# Substitutions in a nanobody against a Tianweitania surface antigen domain

The binder covers a surface made mostly of β-strands and their adjoining loops on a surface antigen domain-containing protein from Tianweitania. Hydrophobic side chains lie there among serines and charged residues. The binder is a nanobody (VHH), with three variable loops, CDR1 to CDR3, on a supporting framework.

Target sequence: MSKADDVSVTTASIAGGQPADTQMISDQSTIRNAVSQADLSTLDQTGMAWTNDETGSRGAISSISEYADSGATCRKFVVSRESYNGVSLYDGDACLVNGRDWKMRAFKSM

Starting nanobody: QVQLQESGGGLVQAGGSLRLSCAASGYTSDIDIMGWYRQAPGKEREFVAAIIRNGATFYADSVKGRFTISRDNAKNTVYLQMNSLKPEDTAVYYCAARSRDEFGLSYWGQGTQVTVSS

Structure prediction before any mutation:
């Protein structure tokens, strides 16, 4: 039976706050989307800003380079993440799947 | 192998300045990121600043506007100019570096102590 939307129970919903892993997943999606939409011909040394209003995180994406791997178009990048846990720098790699969808293949703190 | 050698640490009064240097030697042609981390007693190591081969720079919020990272590619050396120092900047400062084809920082210096007295 399709029922039980957590919006219908106010007191029970309070305990379900957003955990740290969920914030990272949301930030990675925001960063991946920014990387996928970047116009590499106009990107300068300062890179491009990203923000995630859902988590409050922000930062800058730089050093995007595009390459081919086994027939897929991929982008390797460097990004800063300023979150509630502080500032970290990440190596990232995202590839175009099925000609339309970008998937984050690697995202590793430095 | 790559070796990183820090210098320039010391004791300084609050409001003062220090300039840290980190010279890289060995197989340095592939190094594409160099940066600074710090660790205060009883705390985890934290990011301070980094510079990428293309010139892009990144800073922790706590040091923006006070610290400046720069690089001399001919000497494979990065600098951290630290101005308006505060007691909370007291830490061991580590230089770190990454080769172009790697993820994460593979090379670390021995650390240099910075102490900011009130």

Numbering runs sequentially along each chain, without an antibody numbering scheme. All structures and binding effects here are computed, and only experiments could confirm them.

In the starting model, nanobody Ile33, Phe47, Ile52 and Phe58 share a hydrophobic stretch of the target comprising Val78, Val87, Leu89 and Met110. Nanobody Tyr37 hydrogen-bonds to the backbone of target Met110, and nanobody Arg98 forms a salt bridge with target Asp91. Each candidate carries substitutions in the nanobody and is compared with the baseline, the best design up to that point.

Candidate 1. A56S is predicted to be tolerated. In CDR2, Ala56 only grazes target Gln45 and Ser62, and serine is similarly distant from target Thr46. The added hydroxyl finds no steady partner, so one small side chain seems as good as the other. The baseline is unchanged.

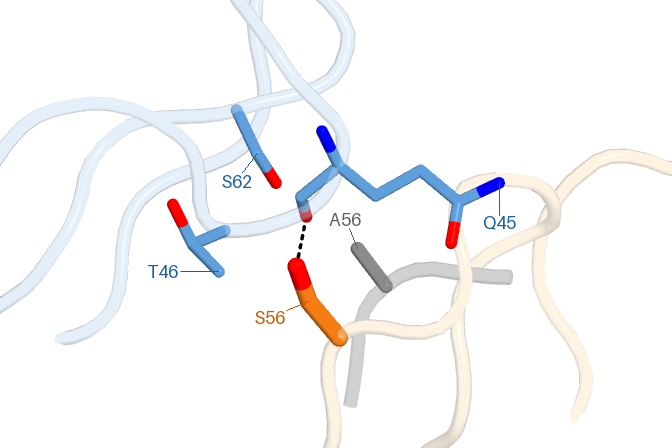
A56S near target Gln45, Thr46 and Ser62, with the old side chain gray, the new one orange and target residues blue. In every panel, a dashed line is a polar contact in that particular model; the description keeps to bonds found in a majority of the models.

Candidate 2. G104S+L105Y is predicted to be damaging. In the baseline's CDR3, the Gly104 backbone hydrogen-bonds to target Asp91 and Leu105 rests against target Met110. The candidate has no reliable bound model. Both side chains grow, so crowding is possible, but neither can be blamed individually. The pair is dropped.

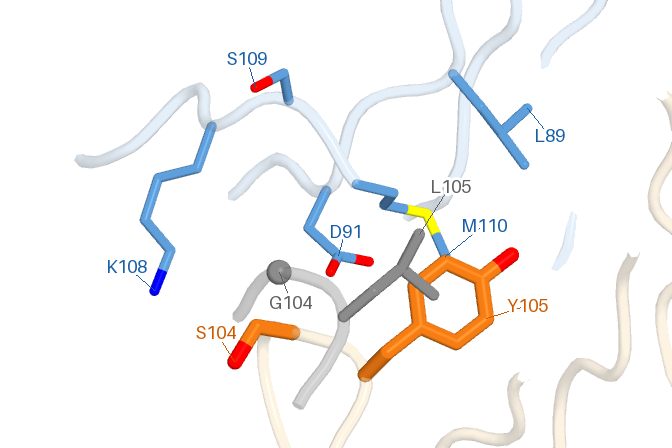
G104S+L105Y with target Leu89, Asp91, Lys108, Ser109 and Met110.

Candidate 3. With A56F+Y59W, predicted affinity rises. Phe56 reaches target Thr46, Gly47, Ala60 and Ser62, whose small size plausibly lets a flat ring lie close to the backbone. Trp59, like the tyrosine before it, only brushes target Val87. Nanobody Ile33 replaces Ile52 against target Val78, and the salt bridge from nanobody Lys64 to target Glu82 is lost. The contacts point toward Phe56, though this pair does not isolate it. Both substitutions enter the baseline.

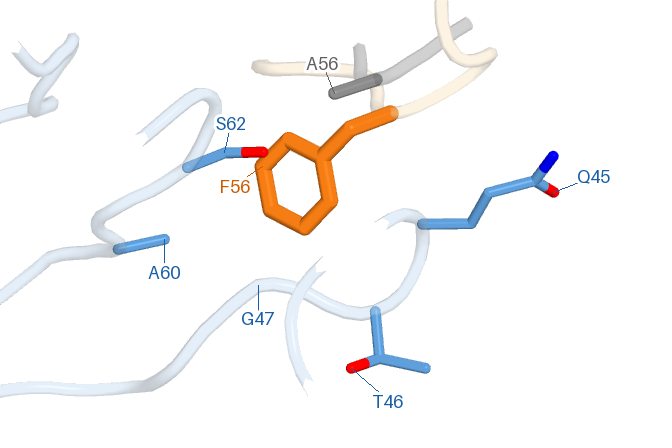
A56F with target Gln45, Thr46, Gly47, Ala60 and Ser62.

Candidate 4. I52L leaves predicted affinity about level. Either isomer at this CDR2 position makes only glancing contact with target Ser62 and Ser63, so moving the side chain's branch point changes little. The baseline keeps Ile52.

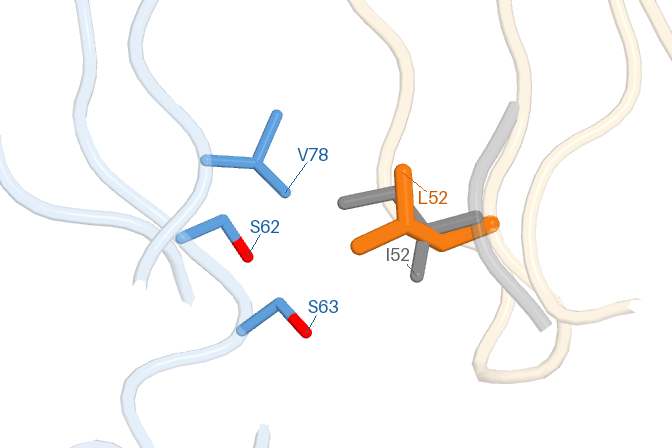
I52L beside target Ser62, Ser63 and Val78.

Candidate 5. F56V lowers predicted affinity. The ring's packing across target Thr46, Gly47, Ala60 and Ser62 shrinks to faint contact with Gly47 and Ser62, and the return of nanobody Ile52 to target Val78 does not compensate. Valine is hydrophobic too, so this single substitution suggests that reach and surface area matter here. Phe56 stays.

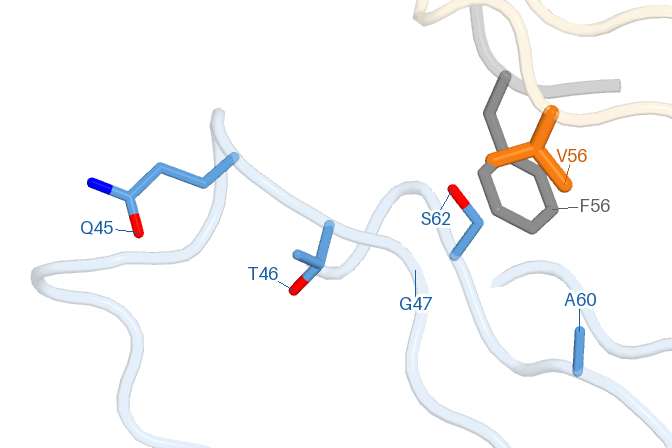
F56V with target Gln45, Thr46, Gly47, Ala60 and Ser62.

Candidate 6. D32N+A97V+S106E is predicted to be advantageous. None of the old residues has a steady target contact, and the new ones barely do: Asn32 in CDR1 approaches target Ser63 and Val78, while Val97 and Glu106 in CDR3 approach target Met110. Elsewhere, nanobody Ile52 packs against target Val78, Asn54 hydrogen-bonds to target Ser62, and Arg98 to the backbone of target Lys108. Nanobody Phe103 leaves target Lys76 and Asp91. The benefit may come from repositioned loops, with no single substitution clearly responsible. All three are carried forward.

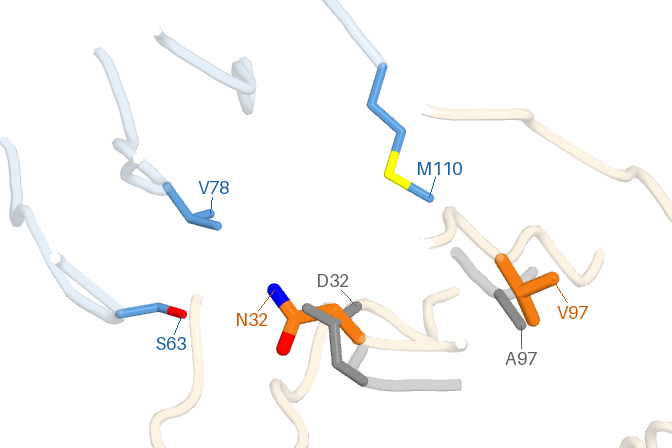
D32N and A97V with target Ser63, Val78 and Met110.

Candidate 7. Predicted affinity falls sharply with E106F. Phenylalanine packs against target Met110, which glutamate hardly reaches, but the hydrogen bonds from nanobody Asn54 to target Ser62 and from Arg98 to the target Lys108 backbone disappear. A new hydrophobic contact can apparently cost more than it brings if it disturbs the wider interface. Glu106 is retained.

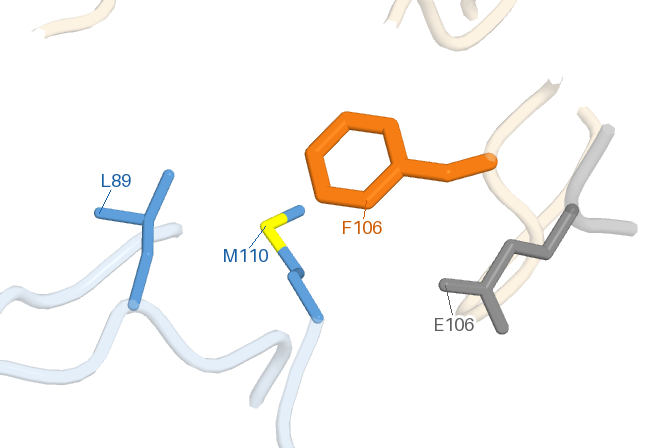
E106F near target Leu89 and Met110.

Candidate 8. N32H+F56T is predicted to be severely damaging. In the baseline, Asn32 lies at the edge of target Ser63 and Val78, while Phe56 covers the patch around target Gly47. The candidate cannot be placed with confidence. Losing the ring is a likely contributor, given candidate 5, but histidine may also play a part. Neither substitution is kept.

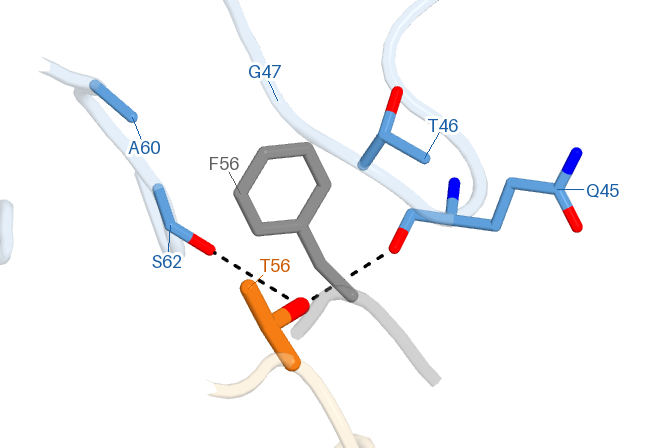
F56T with target Gln45, Thr46, Gly47, Ala60 and Ser62.

Candidate 9. F58L brings a large fall in predicted affinity. Phe58 in CDR2 spans target Ala60, Val78, Val79, Ser80 and Leu89, and with leucine no dependable complex emerges. A smaller, branched side chain probably cannot cover this stretch of strands as a broad ring does. The baseline stands.

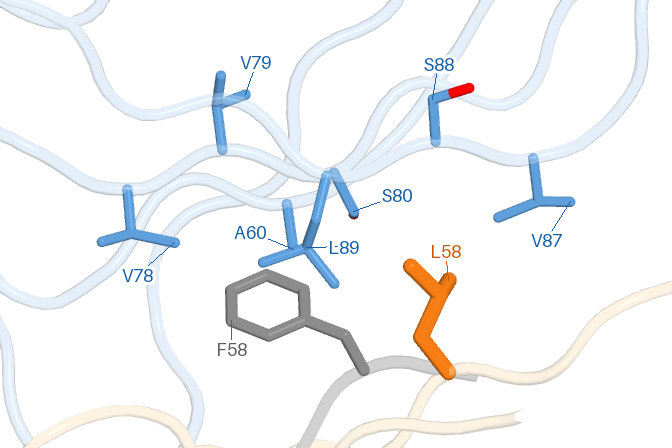
F58L with target Ala60, Val78, Val79, Ser80, Val87, Ser88 and Leu89.

Candidate 10. For R98H, the predicted damage is large. Arg98 in CDR3 combines its salt bridge to target Asp91 with hydrogen bonds to the backbone of target Lys108 and Ser109. Histidine still hydrogen-bonds to Asp91 and packs against it and target Met110, but loses the salt bridge and backbone bonds. CDR2 contacts loosen too. Shorter and usually uncharged, histidine seems unable to tie these sites together, so Arg98 remains.

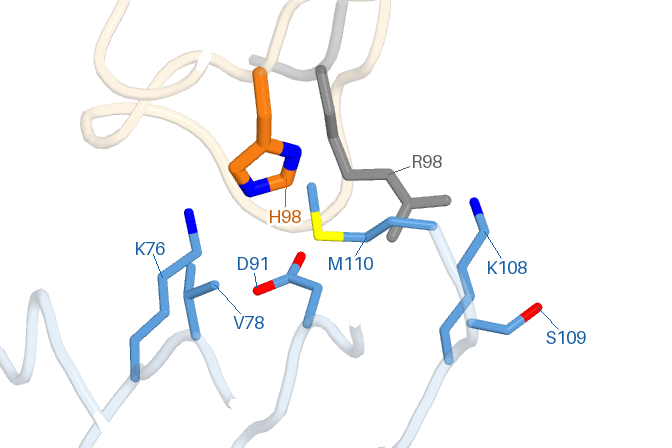
R98H with target Lys76, Val78, Asp91, Lys108, Ser109 and Met110.

Candidate 11. I52L, on the present baseline, is predicted to be advantageous. Ile52 packs against target Ser63 and Val78, whereas leucine packs against Ser62 and Val78, and nanobody Asn32 gains a hydrogen bond to target Ser63. The same substitution is neutral in candidate 4, where the position scarcely meets the target. Side-chain shape presumably counts once the surfaces are close. Leu52 joins the baseline.

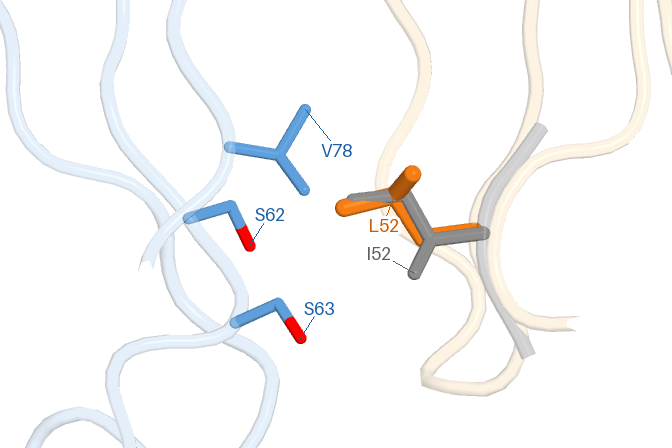
I52L beside target Ser62, Ser63 and Val78.

Candidate 12. N32V+I33V sends predicted affinity steeply down. Valine at 32 cannot make asparagine's side-chain hydrogen bond to target Ser63, and valine at 33 shortens a residue that spans target Val78, Leu89 and Met110. Either could matter, and the lack of a reliable bound model leaves the question open. Both are discarded.

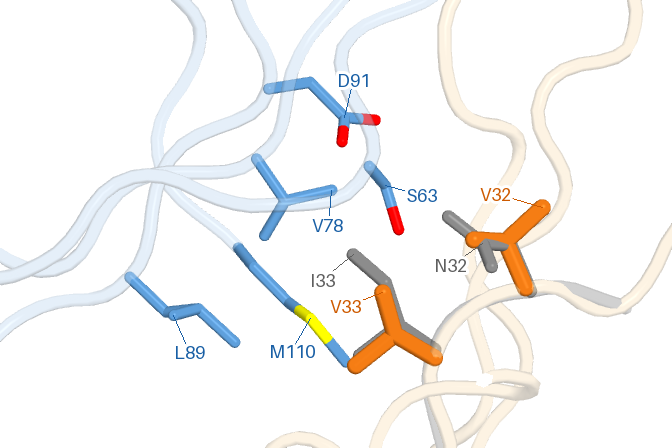
N32V+I33V with target Ser63, Val78, Leu89, Asp91 and Met110.

Candidate 13. I33P+E106T is predicted to be highly damaging. Proline keeps isoleucine's contact with target Met110 but loses Val78 and Leu89, and it may also constrain the CDR1 backbone. Thr106 packs against Met110, while nanobody Arg98 loses its bond to the target Lys108 backbone, as in candidate 7. Both positions may contribute, and the baseline is unchanged.

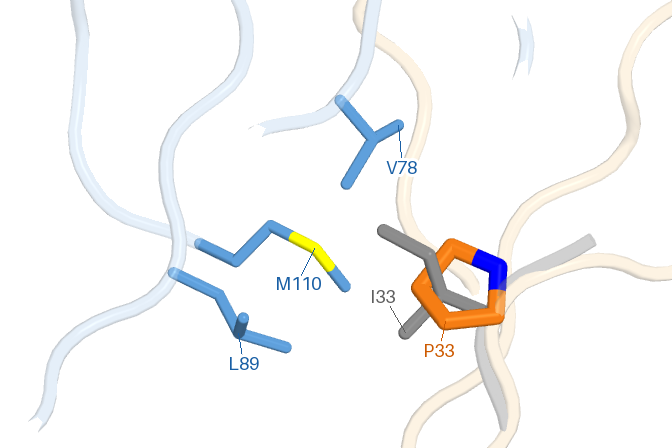
I33P with target Val78, Leu89 and Met110, the old binder laid onto the new pose.

Candidate 14. With N32Y, predicted affinity falls. Tyrosine gives up the hydrogen bond to target Ser63, instead packing against target Val78 and hydrogen-bonding to target Asp91. Meanwhile, nanobody Arg100 loses its bonds to the target Ser63 backbone and Ser65. The larger side chain may displace this CDR3 residue, outweighing its own gains. Asn32 stays.

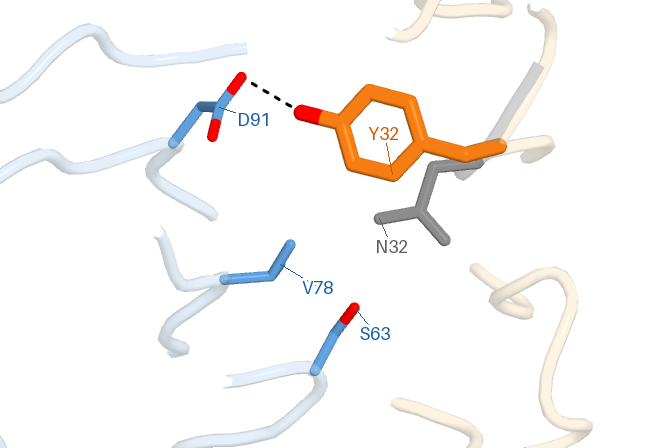
N32Y with target Ser63, Val78 and Asp91.

Candidate 15. Heavy damage is predicted for I33M+F56K+R98L. It alters the hydrophobic contact with target Val78, Leu89 and Met110, replaces the ring over target Gly47 with a flexible charged chain, and removes the charge that pairs with target Asp91. No trustworthy pose results. The latter two losses echo candidates 5 and 10, so little can be learned about methionine itself. None is adopted.

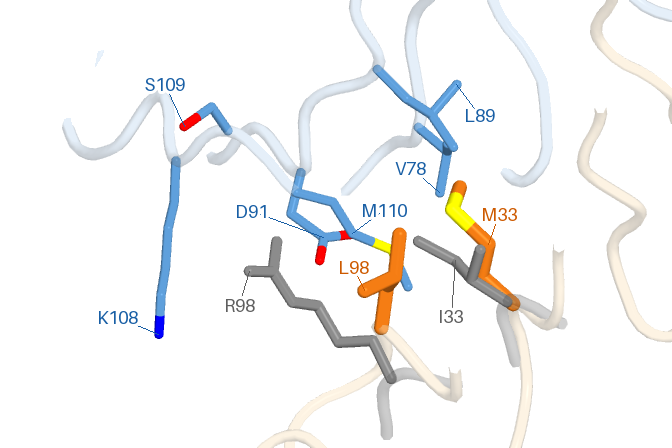
I33M and R98L with target Val78, Leu89, Asp91, Lys108, Ser109 and Met110, the variant laid onto the earlier design's pose.

Candidate 16. F56T+A96F+E106N greatly lowers predicted affinity. Thr56 retains only a slight touch on target Ser62. Phe96, despite its bulk, just skims target Leu89 and Met110, and Asn106 stays peripheral to Met110, as its predecessor does. Nanobody Leu52 loses its packing and Arg98 its bond to the target Lys108 backbone. The missing ring at 56 is a plausible cause, though not an isolated one. The baseline holds.

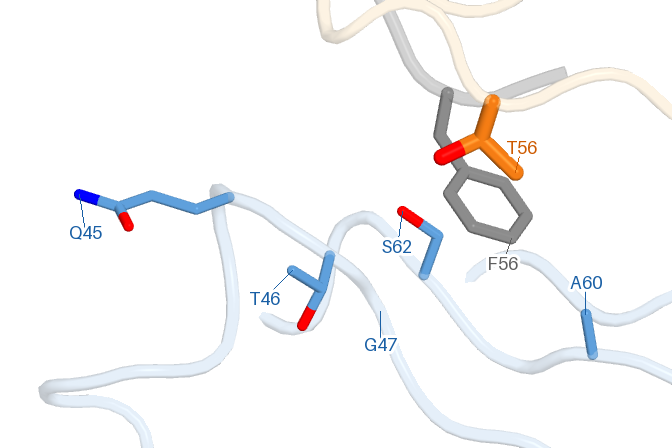
F56T with target Gln45, Thr46, Gly47, Ala60 and Ser62.

Candidate 17. Predicted affinity rises with G104T. Gly104 by now only grazes target Lys108. Threonine hydrogen-bonds to that residue through both backbone and side chain, and packs against target Asp91. Nanobody Arg100 gains packing against target Lys76, although Asn32 loses its bond to target Ser63. A compact polar side chain seems to suit this charged spot, a reminder that candidate 2 does not test position 104 alone. Thr104 enters the baseline.

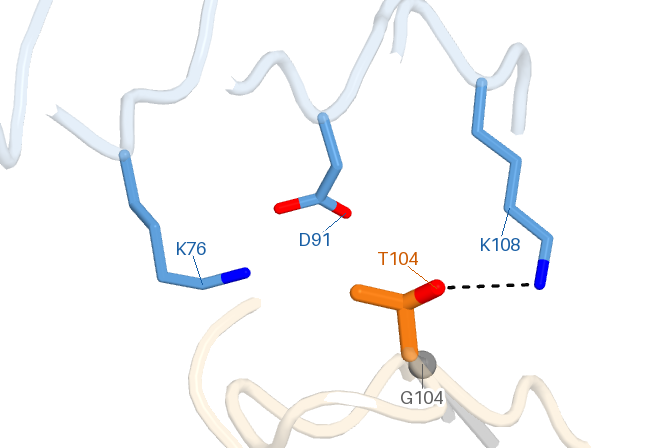
G104T with target Lys76, Asp91 and Lys108.

Candidate 18. N54F+W59L is predicted to be strongly damaging. Phenylalanine cannot replace the hydrogen bond from Asn54 in CDR2 to target Ser62. Trp59 has little contact with target Val87, but could support the nanobody's own structure. With no confident model of the complex, these explanations cannot be separated. The pair is set aside.

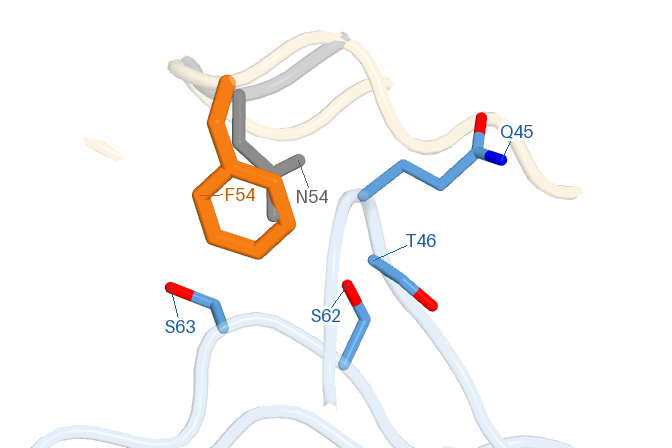
N54F with target Gln45, Thr46, Ser62 and Ser63, the variant laid onto the earlier design's pose.

Candidate 19. Under L52H+F103K, predicted affinity drops markedly. Histidine puts a polar ring where Leu52 packs against target Ser62 and Val78. Lysine adds positive charge where the Phe103 backbone hydrogen-bonds to target Lys108. Poorer packing and charge repulsion are both possible, but the candidate has no dependable pose to examine. The baseline is kept.

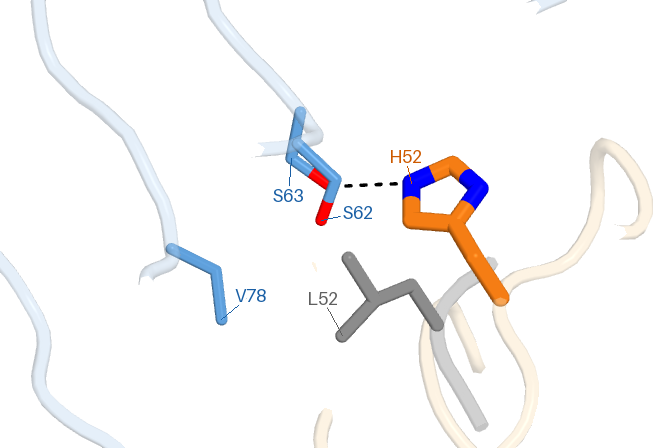
L52H beside target Ser62, Ser63 and Val78.

The best design is candidate 17, which carries D32N+I52L+A56F+Y59W+A97V+G104T+S106E. Its predicted binding is far better than that of the starting nanobody, and its interface is modelled with confidence.

Final nanobody: QVQLQESGGGLVQAGGSLRLSCAASGYTSDINIMGWYRQAPGKEREFVAAILRNGFTFWADSVKGRFTISRDNAKNTVYLQMNSLKPEDTAVYYCAVRSRDEFTLEYWGQGTQVTVSS

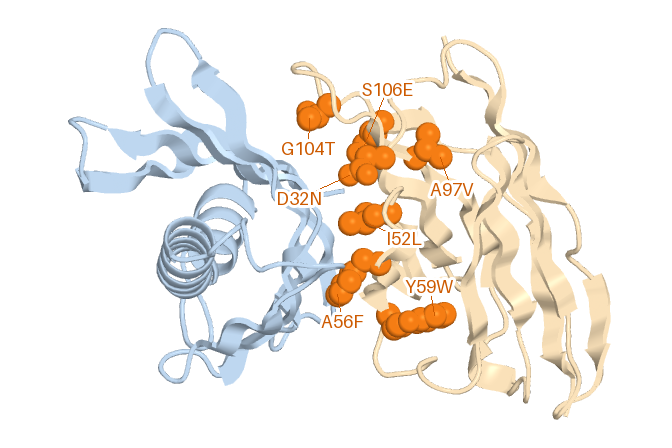
The whole final complex, with the target pale blue, the binder pale orange and side chains that differ from the start as orange spheres.

For this target, the predictions favor broad hydrophobic coverage bordered by well-placed polar groups. They favor aromatic rings at nanobody position 56, over target Thr46, Gly47, Ala60 and Ser62, and at 58, across the strands bearing target Val78 and Leu89. Leucine at 52 completes this packing. Ile33, Tyr37 and Phe47 also line the modelled interface, although none is tested alone.

On the polar side, the predictions favor arginine at 98, linking target Asp91 to the backbone of Lys108 and Ser109, and threonine at 104 beside it. Nanobody Asn54 and Arg100 supply hydrogen bonds to target Ser62, Ser63 and Ser65. The changes to avoid are shrinking either ring, shortening and neutralizing Arg98, and placing aromatic bulk at 32 or 106, where new local contacts come at the expense of modelled hydrogen bonds elsewhere.